User: The target is a response regulator from Pedobacter.

Target sequence: MEKKILVIDDNADILELVTMILELDGFEVVSSKNGLETESLVAEHKPDAILLDVLLGNVDGRYLCHLVKSNSETSHIPVIMISASHAARSIQEGYCQPDDFVSKPFDIDDLVFRIRKLL

Starting nanobody, numbered sequentially along the chain: QVQLQESGGGSVQAGGSLKLSCAASGRSISSYAIGWFRQAPGQDREFVATIYWDGYALYADSVKGRFTISRDNAKNTGYLQMNSLKPEDTAVYYCAAGHRYTTDFDEDYDYWGQGTQVTVSS

Predicted structure:
């Protein structure tokens, strides 16, 4: 059974590129530009890992990470946070620690390696 | 429509404490994020803290460890406990309400109070 990756990023170019590379590497990909869909997509698709942008328009990806990790049905799912700014926002102590953190721009092969490491 | 009213501002010496309140009316705040922003004269409005509906909180680096944001949904009120105050904390403090997934950018908040002055003297 191929592993399923959920990718949430409001940048269409990033979403398209990441989707293409992951599918070529044998993953099933579910993607969305809309951070508001994150909880429902996780519940519906039950992904094996989540790639989550920090800035999703008017939605904060750090809070979405917190919601995934604080729900007992989804807290086991690895979350990789992706950010265009290394120091853009601090992670709230005691709520969410993503499993990995990747800066934009990123190396595609490195991203795939990081995903496989968490699976 | 949510209306917000801040209270609890005032003058205090450096090292002192104040607790601000943000009373909401018109609609329950239980599904909103509640934020605090501040603006000193001649400066842009800056993020201070946000508390989401479930109690998750974000803080600006400049106030971490000194300020605590909280909420009481039964009283329809948000709070900002400010300890170890410094002269640099002098500003008008604004309470704001945003949607449940909001950010720390002021443009992502829909409802705003009128502000309360906090003055910290050395």
């Amino acid at each position: 059974m191929e592993k399923k990756i959920l990718v949430i990023d409001d940048n269409a170019d990033i979403l398209e590129l990441v989707t293409m590379i992951l599918e070529l590497d044998g993953f099933e990909v579910v993607s969305s530009k809309n951070g508001l869909e994150t909880e429902s997509l996780v519940a519906e698709h039950k992904p094996d890992a989540i790639l989550l942008d920090v800035l999703l328009g008017n939605v904060d990806g750090r809070y979405l990470c917190h919601l995934v990790k604080s729900n007992s049905e989804t807290s086991h799912i690895p979350v990789i946070m992706i950010s265009a700014s290394h120091a853009a926002r601090s992670i709230q102590e005691g709520y969410c620690q993503p499993d990995d953190f990747v800066s934009k721009p990123f190396d595609i092969d490195d991203l795939v390696f990081r995903i496989r490491k968490l699976l | 429509q949510v209306q917000l009213q801040e209270s609890g501002g005032g003058s205090v010496q450096a090292g002192g404490s104040l607790k601000l309140s943000c009373a909401a009316s018109g609609r329950s705040i239980s599904s909103y994020a509640i934020g605090w922003f501040r603006q000193a004269p001649g400066q842009d409005r800056e993020f201070v803290a946000t508390i989401y509906w479930d109690g998750y909180a974000l803080y600006a680096d400049s106030v971490k460890g000194r300020f605590t944001i909280s909420r009481d949904n039964a009283k329809n009120t948000g709070y900002l406990q400010m300890n170890s105050l410094k002269p640099e904390d002098t500003a008008v403090y604004y309470c704001a309400a945003g949607h449940r997934y909001t950010t720390d950018f002021d443009e992502d908040y829909d409802y705003w109070g009128q502000g309360t002055q906090v003055t910290v003297s050395s």

Reply: All structures and effects on binding here are a model's predictions, plausible but unmeasured.

User: What does p.Tyr56Phe + p.Asp108Asn do in the nanobody?

Reply: Predicted binding is improved, and this candidate becomes the parent. In CDR2, Phe56 keeps tyrosine's contacts with target Tyr63, His66 and Tyr95, so the hydroxyl seems dispensable. In CDR3, Asn108 sheds a charge but stays against target Asn58. The contacts don't reveal which replacement helps.

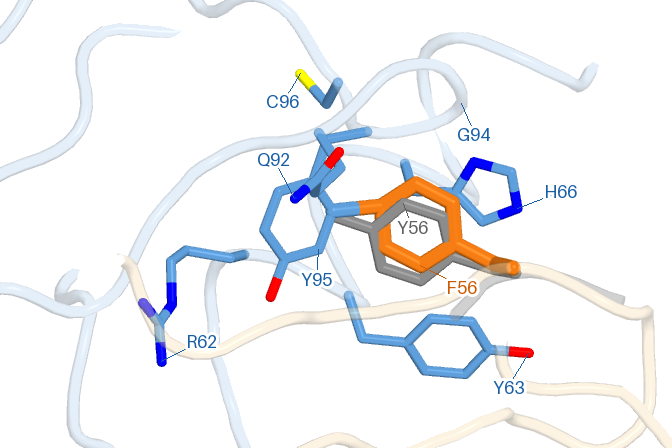
The p.Tyr56Phe site near target Tyr63, His66 and Tyr95, with the old side chain gray, the new orange and target residues blue. Each close-up shows one of several predicted models, with close polar atoms joined by dashes; the discussion ignores those that don't recur across predictions.

User: And p.Thr103Ile + p.Phe105Leu?

Reply: Predicted binding is greatly reduced, with no reliable placement of the nanobody. In the parent's CDR3, Thr103 rests against target Asn58, Val59 and Asp60, and Phe105 against target Leu55. Isoleucine may suit that largely polar loop poorly, though either replacement could be responsible.

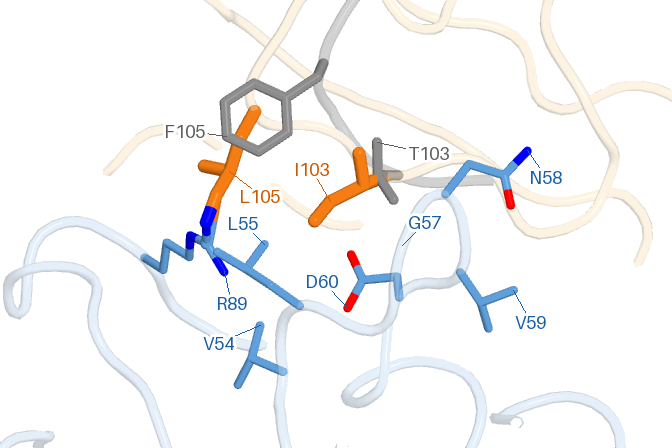
The p.Thr103Ile + p.Phe105Leu sites by target Leu55, Asn58, Val59 and Asp60.

User: What about p.Leu58Tyr + p.Thr103Met?

Reply: Again predicted binding is sharply reduced, and no dependable complex emerges. The parent's Leu58, in CDR2, lies against target Arg62 and Tyr95. Both new side chains are larger, so crowding is possible at either site.

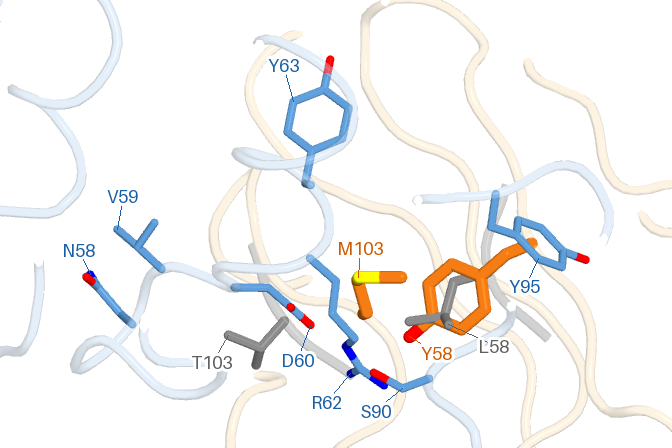
The p.Leu58Tyr + p.Thr103Met sites by target Asp60, Arg62 and Tyr95.

User: How does p.Asp54Glu + p.Phe56Leu fare?

Reply: It leaves predicted binding much reduced and the binding mode uncertain. The parent's Asp54, in CDR2, hydrogen-bonds to target Tyr63 and His66, which Phe56 also touches. A longer acid might misalign those bonds, while leucine lacks a flat ring for this aromatic patch.

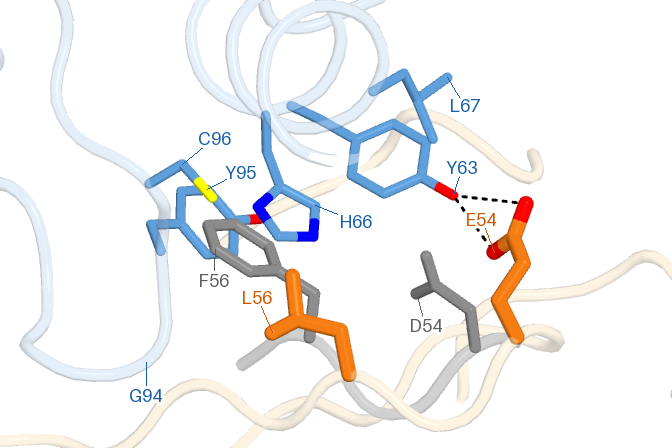
The p.Asp54Glu + p.Phe56Leu sites by target Tyr63, His66 and Tyr95.

User: And p.Ser31Thr + p.Asp106Pro?

Reply: Predicted binding is essentially unchanged, so the parent stays. Neither position 31 in CDR1 nor 106 in CDR3 touches the target consistently, before or after.

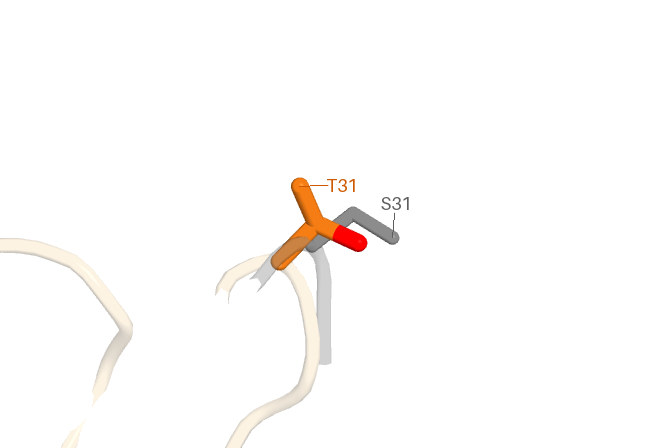
The p.Ser31Thr site, with no target residue close enough to draw.

User: What happens with p.Thr103Asn?

Reply: Predicted binding is improved, making this the parent. Asn103 gives up threonine's contacts with target Asn58 and Val59, stays against Asp60, and hydrogen-bonds to the backbone of Gly57. An amide probably suits this loop by pairing with its exposed backbone. Binder Phe56 also gains contact with target Arg62.

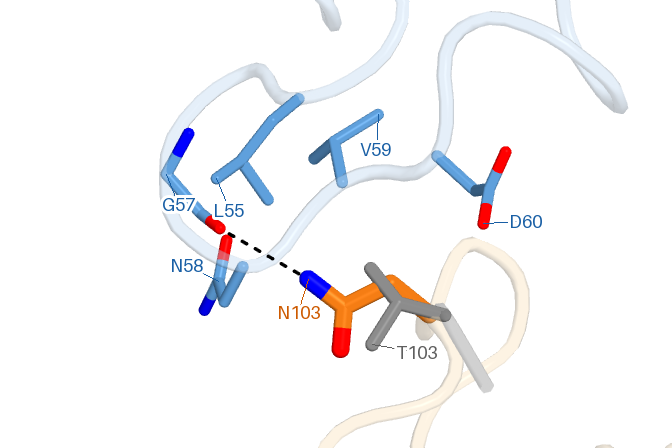
The p.Thr103Asn site by target Gly57, Asn58, Val59 and Asp60.

User: What of p.Trp53Ser + p.Phe105Leu?

Reply: This candidate has improved predicted binding and is carried forward. In CDR2, Ser53 only grazes target Tyr63, where tryptophan makes a hydrogen bond, and Leu105 only brushes target Leu55. These weaker contacts don't explain the gain. Leucine's acceptance here does cast suspicion on Ile103 in the earlier pairing, although the parent differs.

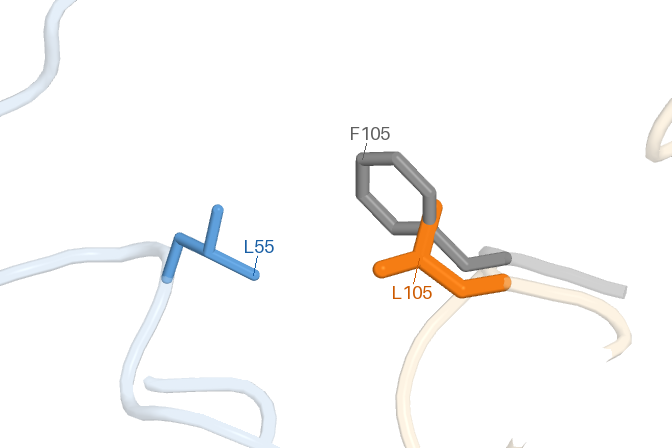
The p.Phe105Leu site beside target Leu55.

User: And p.Phe56Val?

Reply: Predicted binding is greatly reduced. Val56 still meets target His66 and Tyr95 but loses Arg62 and Tyr63, and a regained hydrogen bond from binder Asp54 to target Tyr63 doesn't compensate. An aromatic ring seems necessary to span this patch, which also fits the candidates carrying tyrosine and leucine here.

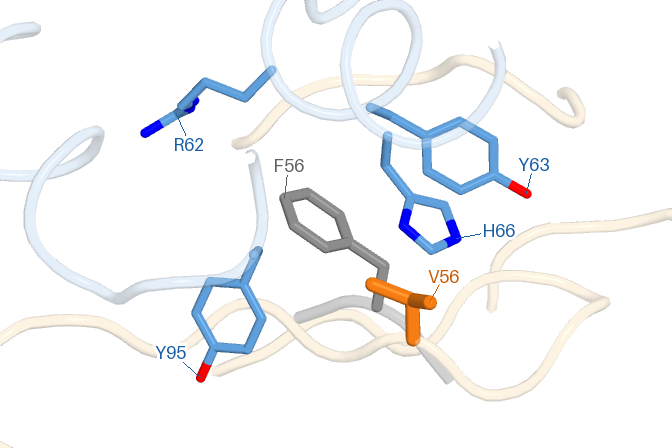
The p.Phe56Val site among target Arg62, Tyr63, His66 and Tyr95.

User: What does p.Ala57Thr + p.His99Phe do?

Reply: Predicted binding is severely reduced, without a trustworthy arrangement of the chains. The parent's Ala57, in CDR2, skims target Gln92 and Tyr95. Its His99, in CDR3, lies against target Asn58 and hydrogen-bonds to that residue's backbone. Phenylalanine cannot make this bond, but the pair doesn't isolate a cause.

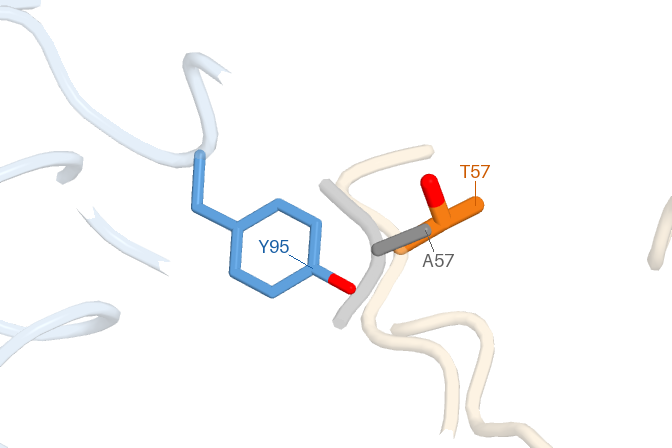
The p.Ala57Thr site near target Tyr95.

User: How about p.Tyr59Ser + p.His99Leu?

Reply: The result is strongly reduced predicted binding. In CDR2, Ser59 trades tyrosine's contact with target Gln92 for a backbone-to-backbone hydrogen bond with Ser90. Leu99 loses target Asn58 and finds no lasting partner. Binder Phe47 and Leu58 newly meet target Arg89 and Ile91, respectively, suggesting a shifted fit that either replacement might cause.

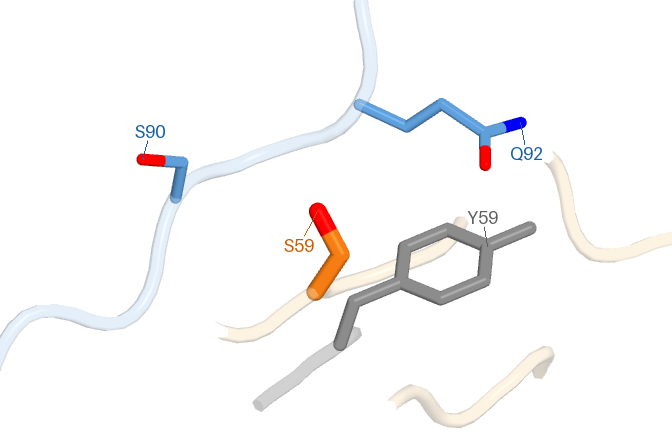
The p.Tyr59Ser site by target Ser90 and Gln92.

User: And p.His99Phe + p.Tyr109Trp?

Reply: Predicted binding is about unchanged, and the parent is retained. Phe99 leaves target Asn58 for Leu36, so a hydrophobic contact may offset the missing hydrogen bond. Position 109 in CDR3 has no consistent target contact either way. Binder Asp54 gains a hydrogen bond to target Tyr63, while binder Phe56 loses target Arg62.

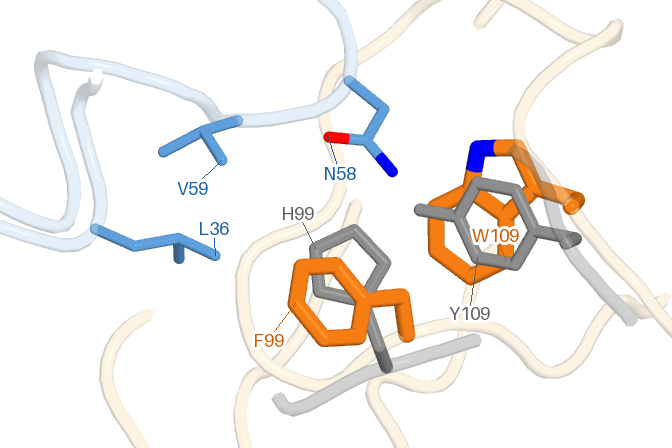
The p.His99Phe + p.Tyr109Trp sites, with target Leu36, Asn58 and Val59.

User: What about p.Ala57Thr alone?

Reply: It leaves predicted binding effectively unchanged, so it isn't kept. Thr57 lacks alanine's faint contacts, binder Tyr59 loses target Gln92, and binder Asp54 gains a hydrogen bond to target Tyr63. Thr57 and Phe99 are thus each tolerated in some setting, and the contacts don't explain their poor showing together.

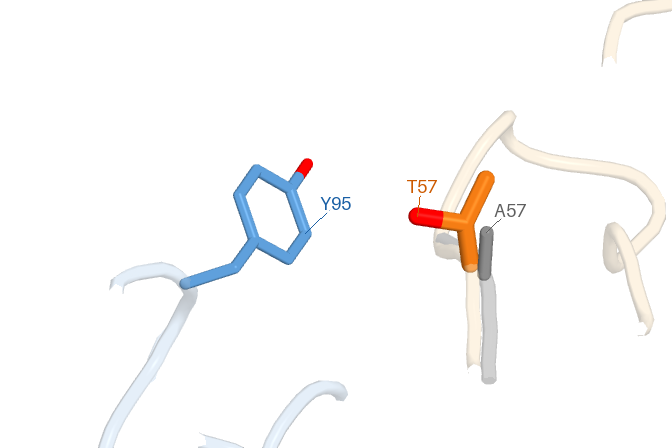
The p.Ala57Thr site beside target Tyr95.

User: What follows from p.Tyr101Ser?

Reply: Predicted binding is drastically reduced. Tyr101, in CDR3, nestles among target Leu36, Val59, Tyr63, Leu64 and Leu67. Serine retains only Val59 and the backbone-to-backbone hydrogen bond with target Asp60, and binder Asp54 loses its packing against target Tyr63. Emptying this hydrophobic pocket is the likely cost.

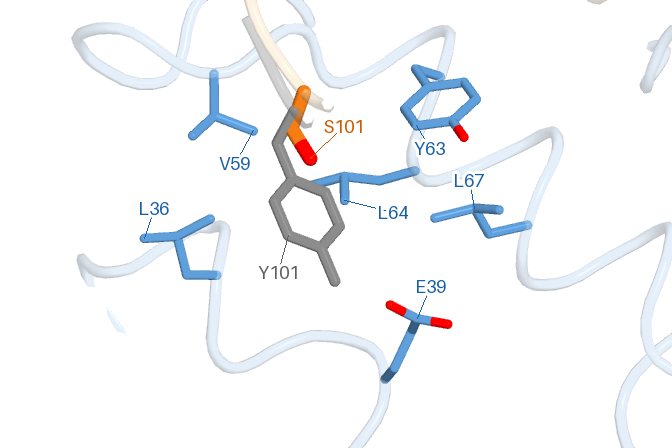
The p.Tyr101Ser site among target Leu36, Val59, Tyr63, Leu64 and Leu67.

User: And p.Arg100Ala + p.Asn103Gly?

Reply: Predicted binding is reduced. Position 100 in CDR3 only grazes target Tyr63 with either side chain. Gly103 loses the hydrogen bond to target Gly57 and most contact with Asp60, making it the likelier cause, though not an isolated one.

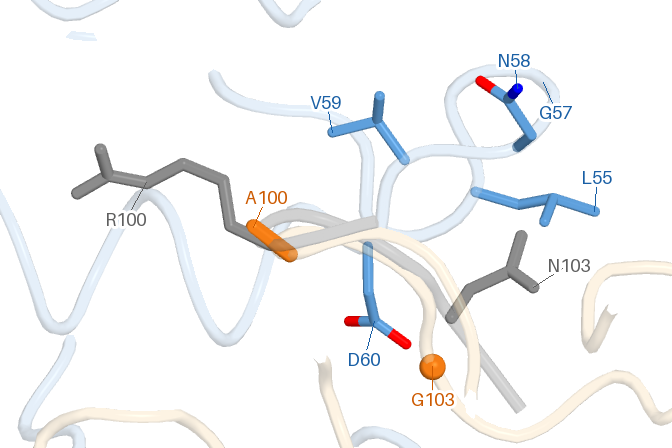
The p.Arg100Ala + p.Asn103Gly sites, with target Gly57, Asn58 and Asp60.

User: How does p.Asn103Phe fare?

Reply: Here predicted binding is greatly reduced, and the nanobody can't be placed reliably. Phenylalanine cannot reproduce the amide's bond to target Gly57 and may crowd the loop around Asp60. Alongside the isoleucine and methionine candidates, this suggests the site rejects hydrophobic bulk.

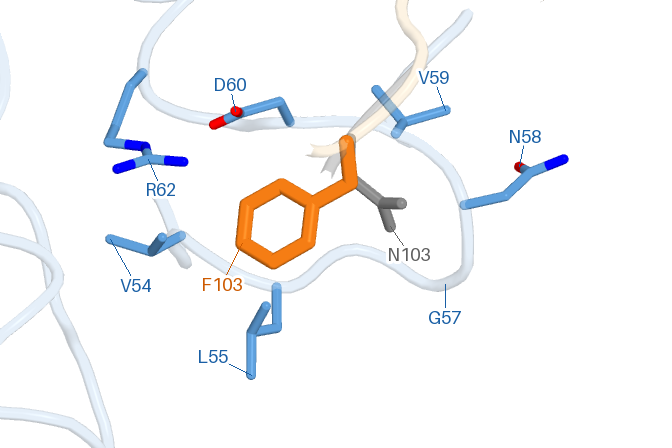
The p.Asn103Phe site by target Gly57, Asn58, Val59 and Asp60.

User: And p.Asn103Gly + p.Asp104Glu?

Reply: Predicted binding is reduced. Gly103 again loses the bond to target Gly57 and only brushes Asp60. In CDR3, Glu104 preserves the salt bridge to target Arg62 and avoids aspartate's closeness to the similarly charged Asp60. Binder Leu105 settles against target Leu55, and binder Asn108 bonds to target Gly57's backbone. Glycine is the shared suspect, leaving glutamate's own effect unknown.

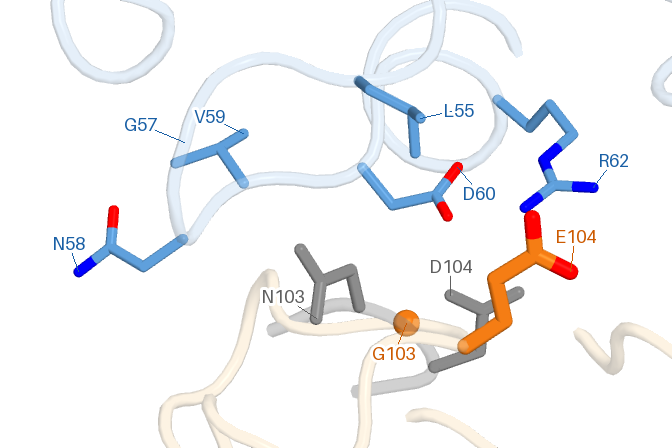
The p.Asn103Gly + p.Asp104Glu sites by target Gly57, Asp60 and Arg62.

User: Which design is best overall, and what does this target want?

Reply: The best carries p.Trp53Ser + p.Tyr56Phe + p.Thr103Asn + p.Phe105Leu + p.Asp108Asn, with predicted binding greatly improved over the start.

Its sequence: QVQLQESGGGSVQAGGSLKLSCAASGRSISSYAIGWFRQAPGQDREFVATIYSDGFALYADSVKGRFTISRDNAKNTGYLQMNSLKPEDTAVYYCAAGHRYTNDLDENYDYWGQGTQVTVSS

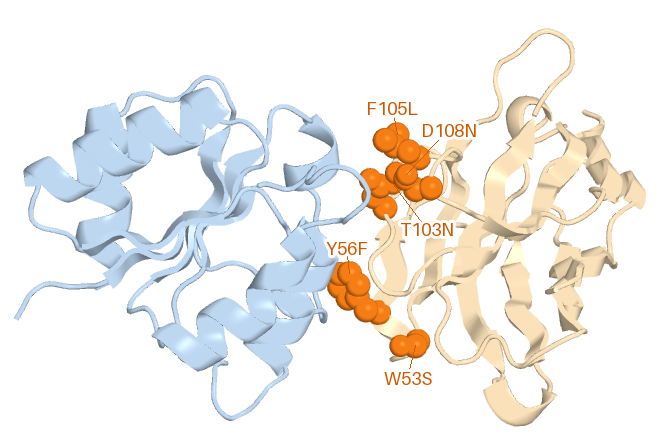
The final complex, with the target pale blue, the binder pale orange and side chains differing from the start as orange spheres.

The predictions favor aromatic anchors: binder Tyr101 in the pocket lined by target Leu36, Val59, Tyr63, Leu64 and Leu67, and binder Phe56 across target Arg62, Tyr63, His66 and Tyr95. At binder position 103, they favor a compact polar side chain, with asparagine reaching the backbone of target Gly57.

Around these, binder Asp54 bonds to target His66, binder His99 to target Asn58, and binder Asp104 pairs with target Arg62, though none is tested alone. Binder positions 53 and 105 accept smaller side chains. The predictions argue against shrinking either anchor, and against glycine or hydrophobic bulk at 103.